# A nanobody against Capnocytophaga ThiS

The starting design is a nanobody (VHH) that sits against the thiamine biosynthesis protein ThiS from Capnocytophaga, mainly through its CDR3 loop.

Starting design: QVQLVESGGGLAKPGGSLRLSCVATGTIDNLKSMGWYRQAPGKDRELVAEISSGGSTNYADSVKGRFTISRDDAKNAVYLQMSDLKSEDTAVYYCNIDRYSEYLPPGETIRYWGQGTRVTVSS

Target: MEITINNQSVHFEKQPLLEELVLSFTSGKINGIAVALNGKVIAKEQWTATLVNTSDNVLIITATQGG

Numbering runs sequentially along each chain and follows no antibody scheme. Binder Arg111 and Trp113 pair their backbones with His11 and Ser9 of a target strand, while Ile110 and Tyr112 rest on target Phe12, Val10 and Phe25. Earlier in the binder's loop, Ser101, Tyr103 and Leu104 meet the target helix that includes Glu20, Leu23 and Ser24.

Every structure and effect here comes from prediction, with nothing measured in a lab. Each round makes swaps in the baseline, the best binder so far.

## Round 1: Pro105→Ala

Pro105 in CDR3 only grazes target Glu20. Predicted affinity is about unchanged, and the baseline stays. Ala105 makes no lasting contact. Elsewhere, binder Glu108 trades its salt bridge with target Lys14 for a hydrogen bond to that residue's backbone, and Ile110 gains contact with target Ser24, shifts that may cancel out.

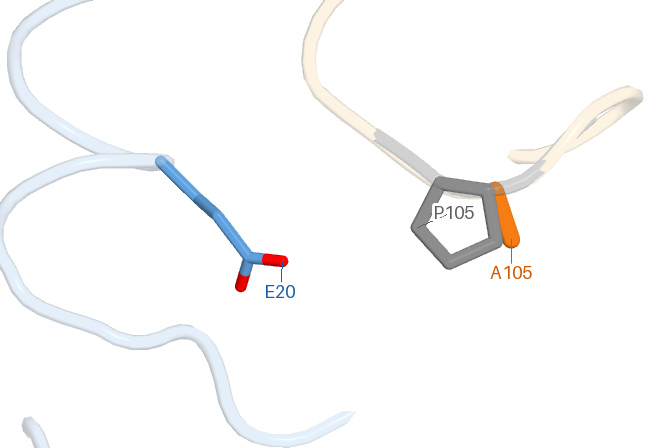
Pro105→Ala near target Glu20, with the old side chain gray, the new one orange and the target blue. Only one of the repeated predictions is pictured each time, with dashes for its possible hydrogen bonds; some don't hold up in repeat predictions, and the text doesn't count them.

## Round 2: Asp29→Glu

Asp29 in CDR1 brushes target Ser27. The swap is computed to be neutral and is not kept. Glu29 touches the same serine just as lightly, so the longer acid appears to add nothing.

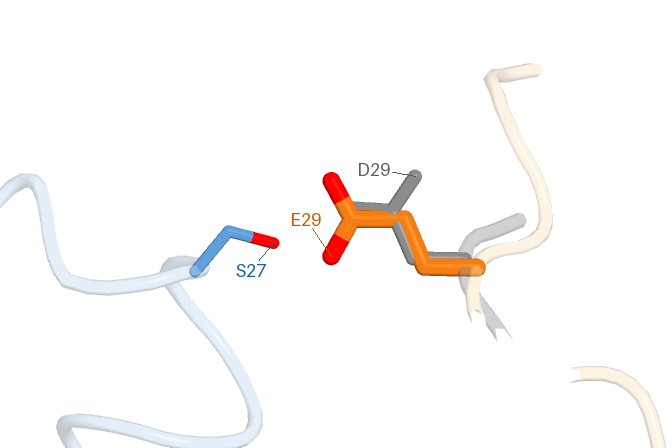
Asp29→Glu beside target Ser27.

## Round 3: Tyr103→Asn + Arg111→Tyr

In CDR3, Tyr103 lies against target Leu23, Ser27 and Gly28, and Arg111 pairs with the backbone of target His11. The calculation strongly disfavors the pair. No reliable binding arrangement emerges. Losing the broad ring at 103 is a plausible cause, but this round cannot separate the two swaps.

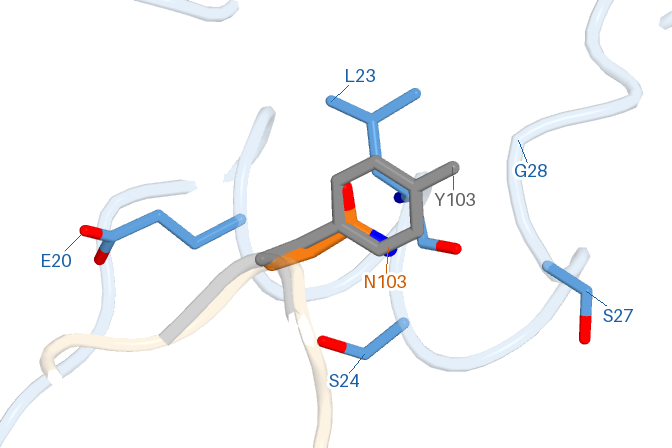
Tyr103→Asn with target Leu23, Ser27 and Gly28.

## Round 4: Glu108→Trp + Arg111→Leu

Glu108 in CDR3 forms a salt bridge with target Lys14, while Arg111 holds the target strand at His11. Predicted affinity falls sharply. The binder cannot be placed with confidence. Both swaps replace a charge with a hydrophobic group, which probably suits this polar stretch of the target poorly.

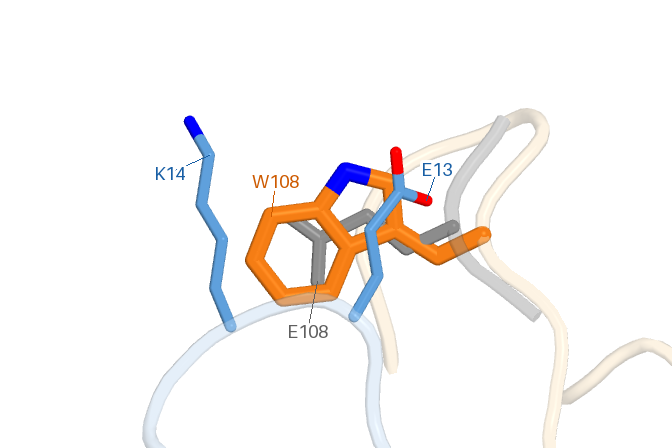
Glu108→Trp near target Glu13 and Lys14.

## Round 5: Ile110→His

Ile110 in CDR3 presses against target Phe12. This single swap is computed to be highly unfavorable. With no dependable model of the complex, the reason is an inference: a flat, polar imidazole is probably a poor substitute for a branched hydrocarbon against phenylalanine.

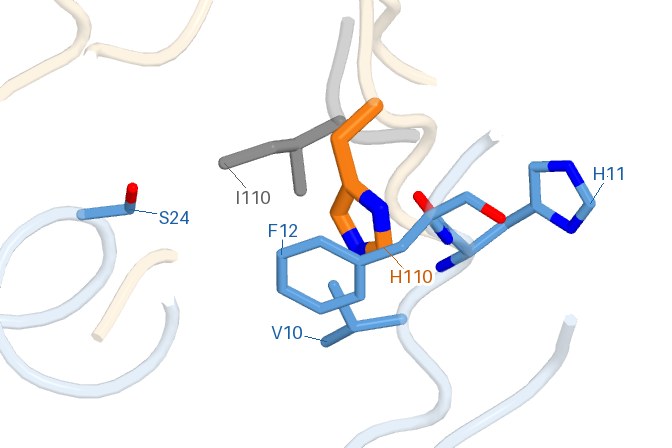
Ile110→His, overlaid on the earlier design's pose, with target Val10, His11, Phe12 and Ser24.

## Round 6: Tyr103→Glu + Gly107→Ser

Tyr103 covers target Leu23, Ser27 and Gly28, while Gly107, also in CDR3, skims target Glu13. Predicted affinity falls steeply. The binder's placement becomes uncertain. A carboxylate likely fits badly against leucine, and serine may also restrict a bend that glycine allows.

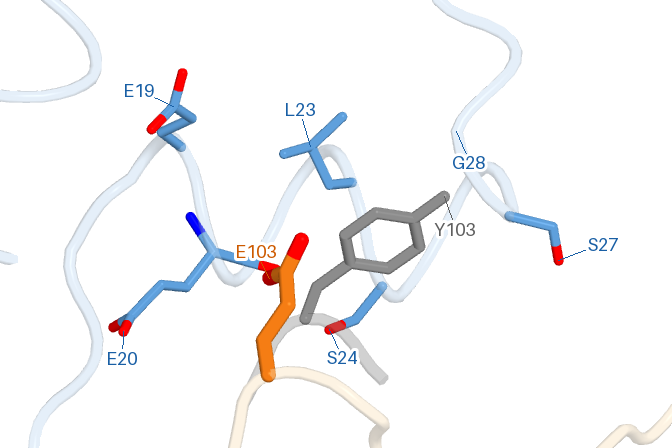
Tyr103→Glu, overlaid on the earlier design's pose, with target Glu20, Leu23, Ser27 and Gly28.

## Round 7: Tyr103→Gln

This time the ring over target Leu23, Ser27 and Gly28 is replaced alone. The swap is strongly disfavored by the calculation. No convincing complex forms in the model, which isolates Tyr103 as important to this baseline. A flexible amide presumably cannot cover the end of the target helix as a ring does.

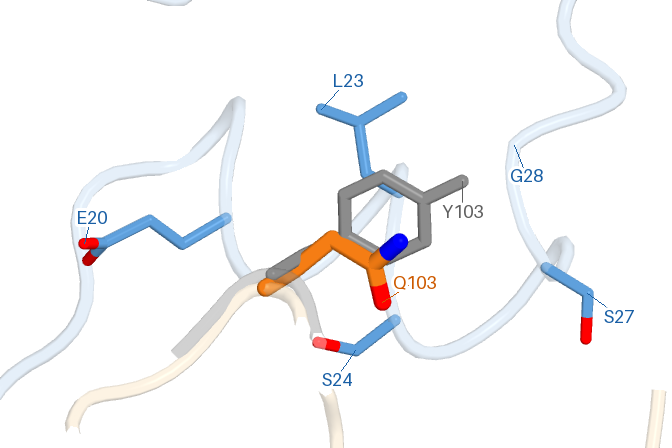
Tyr103→Gln facing target Leu23, Ser27 and Gly28.

## Round 8: Thr109→Lys

Thr109 in CDR3 hydrogen-bonds to target Glu13. Predicted affinity rises, and this variant becomes the baseline. Lys109 lies along that glutamate and forms a salt bridge with it, while the close approach between binder Glu108 and target Glu13 disappears. The gain likely comes from adding an opposite charge and easing repulsion between two acids.

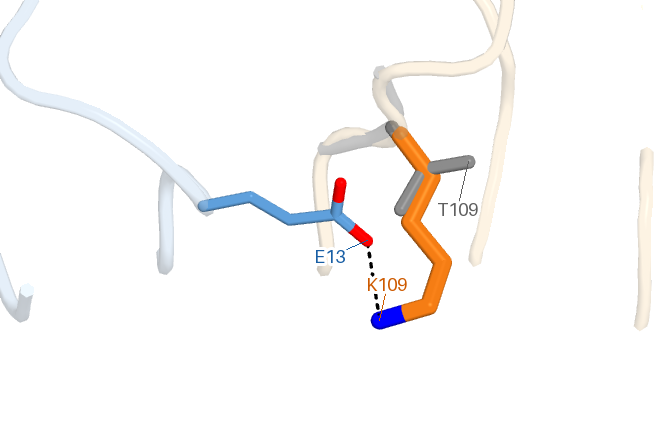
Thr109→Lys beside target Glu13.

## Round 9: Asp98→Asn

Asp98, near the start of CDR3, has no stable contact with the target. The swap is computed to be unfavorable. Asn98 has none either, so the contacts do not explain the result.

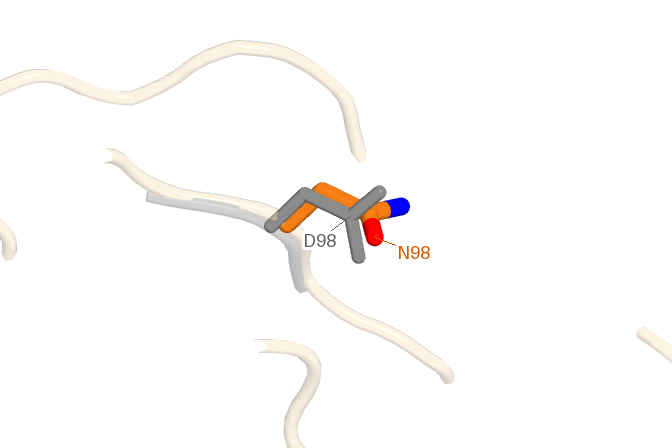
Asp98→Asn, with no target residue close enough to draw.

## Round 10: Tyr103→Asn + Lys109→Arg

Tyr103 spans target Leu23, Ser27 and Gly28, and Lys109 pairs with target Glu13. Predicted affinity falls. Arg109 preserves both the packing and the salt bridge, but Asn103 reaches only target Leu23. The smaller footprint at 103 is the likelier cause, in line with round 7, though arginine is not tested alone.

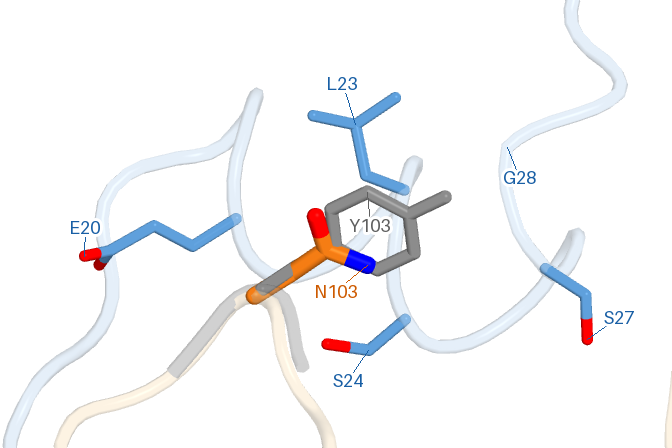
Tyr103→Asn near target Leu23, Ser27 and Gly28.

## Round 11: Ser101→Ile + Tyr112→Phe

In CDR3, Ser101 hydrogen-bonds to target Ser24, and Tyr112 in this baseline touches target Gln8, Val10 and Phe25. The calculation heavily disfavors the combination. It yields no trustworthy arrangement to inspect. Each swap removes a hydroxyl, and isoleucine may also crowd the target helix, but either swap could be responsible.

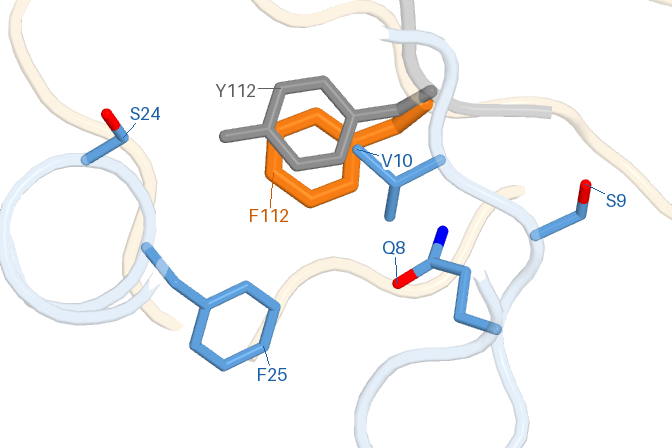
Tyr112→Phe with target Gln8, Val10 and Phe25.

## Round 12: Arg111→Tyr

Arg111 meets target His11 through a hydrogen bond between backbones. The swap is disfavored by the calculation. Tyr111 keeps that bond, leans on target His11 and Glu13, and hydrogen-bonds to the latter. However, binder Leu4 loses its backbone hydrogen bond to target Gln8, and Trp113 stops packing against target Ser9. The local gains may come at the cost of a poorer fit farther along the strand.

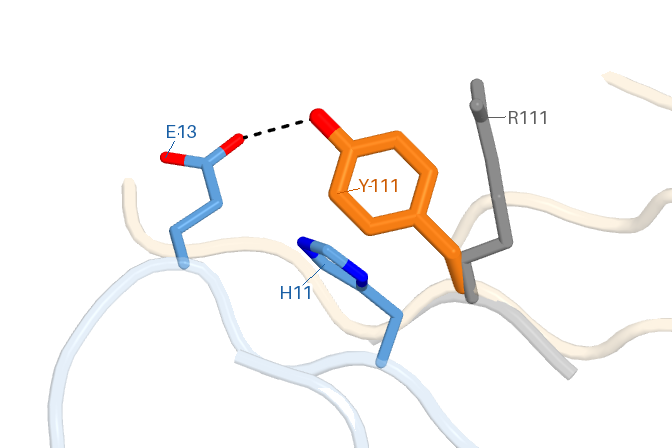
Arg111→Tyr beside target His11 and Glu13.

## Round 13: Asn58→Asp + Arg99→Leu

Asn58 in CDR2 makes no persistent target contact, while Arg99 in CDR3 hydrogen-bonds to the backbone of target Ser24. The pair is computed to be favorable, and both swaps join Lys109 in the baseline.

Neither new residue steadily touches the target. Instead, binder Gln1 gains a backbone pairing with target Phe25, Thr27 settles against target Ser27, and the backbone hydrogen bond to target Gln8 passes from binder Leu4 to Trp113. The binder seems to seat itself a little differently, though neither swap can be credited alone.

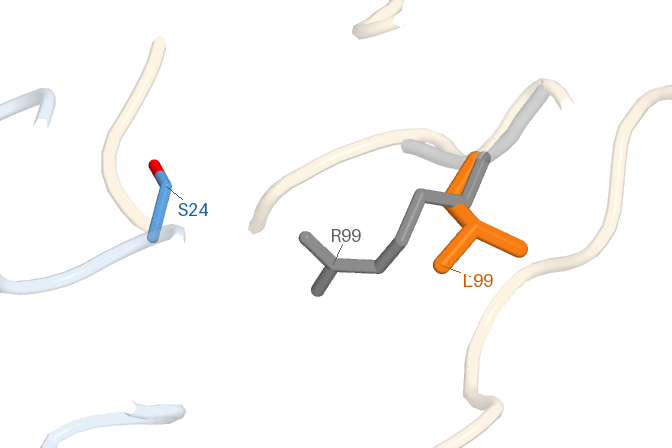
Arg99→Leu near target Ser24.

## Round 14: Tyr103→Phe + Arg111→Lys

Tyr103 still covers target Leu23, Ser27 and Gly28, and Arg111 now rests against target His11 as well as bonding to its backbone. Predicted affinity falls. Phe103 keeps the same neighbors, whereas Lys111 retains only the backbone bond. Binder Thr27 loses its contact with target Ser27, and Trp113 its bond to target Gln8. The tyrosine hydroxyl, arginine's broader tip or both may help maintain the fit.

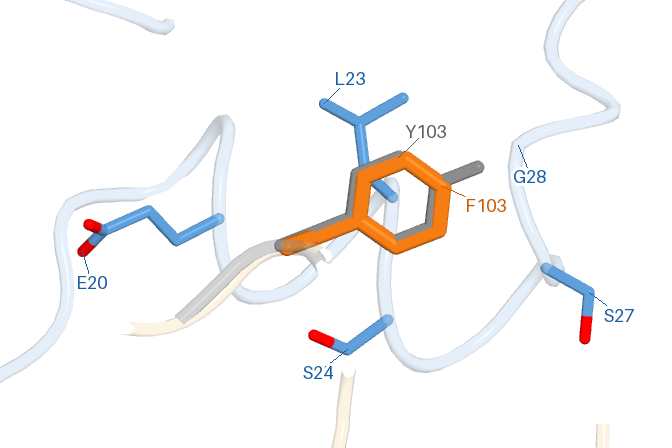
Tyr103→Phe with target Leu23, Ser27 and Gly28.

## Round 15: Tyr112→Ile

Tyr112 bridges Val10 on the target strand and Phe25 on the target helix. The calculation disfavors the swap. Ile112 reaches only the valine, probably because it is too short to span both. Binder Thr27 also leaves target Ser27, and the bond to target Gln8 reverts from binder Trp113 to Leu4.

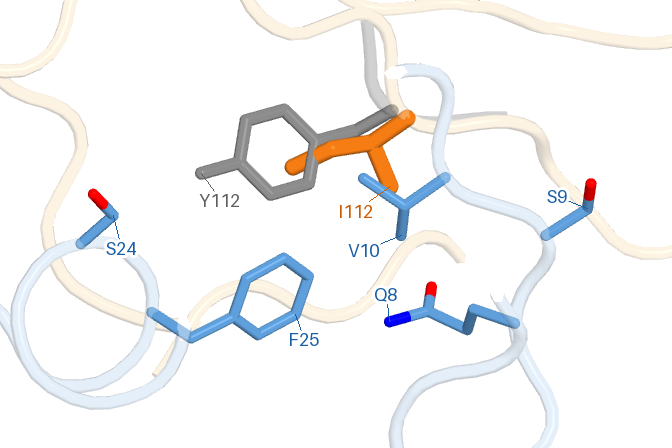
Tyr112→Ile near target Val10 and Phe25.

## Round 16: Glu108→Ser

Glu108 lies against target Lys14 and forms a salt bridge with it. The swap is computed to be unfavorable. Ser108 loses both interactions and merely brushes target Glu13, which suggests that this position needs the reach and negative charge of glutamate.

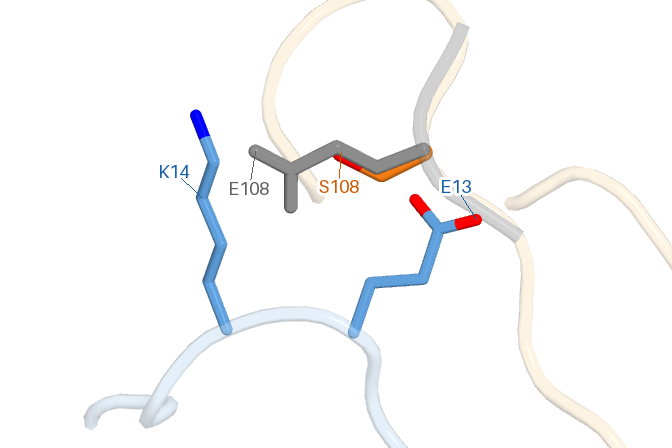
Glu108→Ser beside target Glu13 and Lys14.

## The final design

The best design is the baseline from round 13, carrying Asn58→Asp + Arg99→Leu + Thr109→Lys. The calculation favors it far above the start, with moderate confidence in the modelled interface.

Final design: QVQLVESGGGLAKPGGSLRLSCVATGTIDNLKSMGWYRQAPGKDRELVAEISSGGSTDYADSVKGRFTISRDDAKNAVYLQMSDLKSEDTAVYYCNIDLYSEYLPPGEKIRYWGQGTRVTVSS

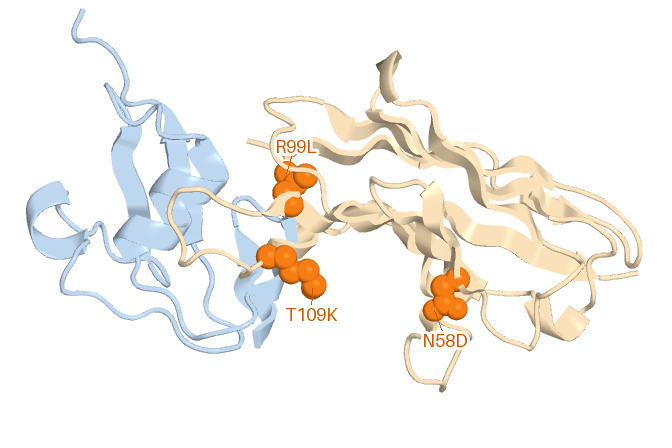
The whole final complex, with the target pale blue, the binder pale orange and side chains that differ from the start as orange spheres.

## What ThiS wants from a binder

The predictions favor a CDR3 that pairs with the target strand while covering the neighboring helix. Binder Arg111 and framework Trp113 supply the backbone pairing, and arginine fares best among the variants tried at 111. Packing calls for a hydrophobic Ile110 on target Phe12, Tyr112 across target Val10 and Phe25, and Tyr103 over target Leu23, Ser27 and Gly28. Binder Leu104 also rests on target Phe12 and Glu20, and Ser101 bonds to target Ser24, although neither is tested alone.

At target Glu13 and Lys14, the predictions favor opposite charges, supplied by binder Lys109 and Glu108. In the final model Glu108 keeps its salt bridge, while Lys109 retains only packing. The binder's Asp98 and the Asp58 and Leu99 pair are also favored, despite having no stable target contact.

The changes to avoid, by these predictions, are polar, nonaromatic replacements at binder position 103, histidine at 110, a shorter aliphatic side chain at 112 and loss of the acid at 108. Extra contacts at one position, as Tyr111 shows, need not raise predicted affinity when others along the strand are lost.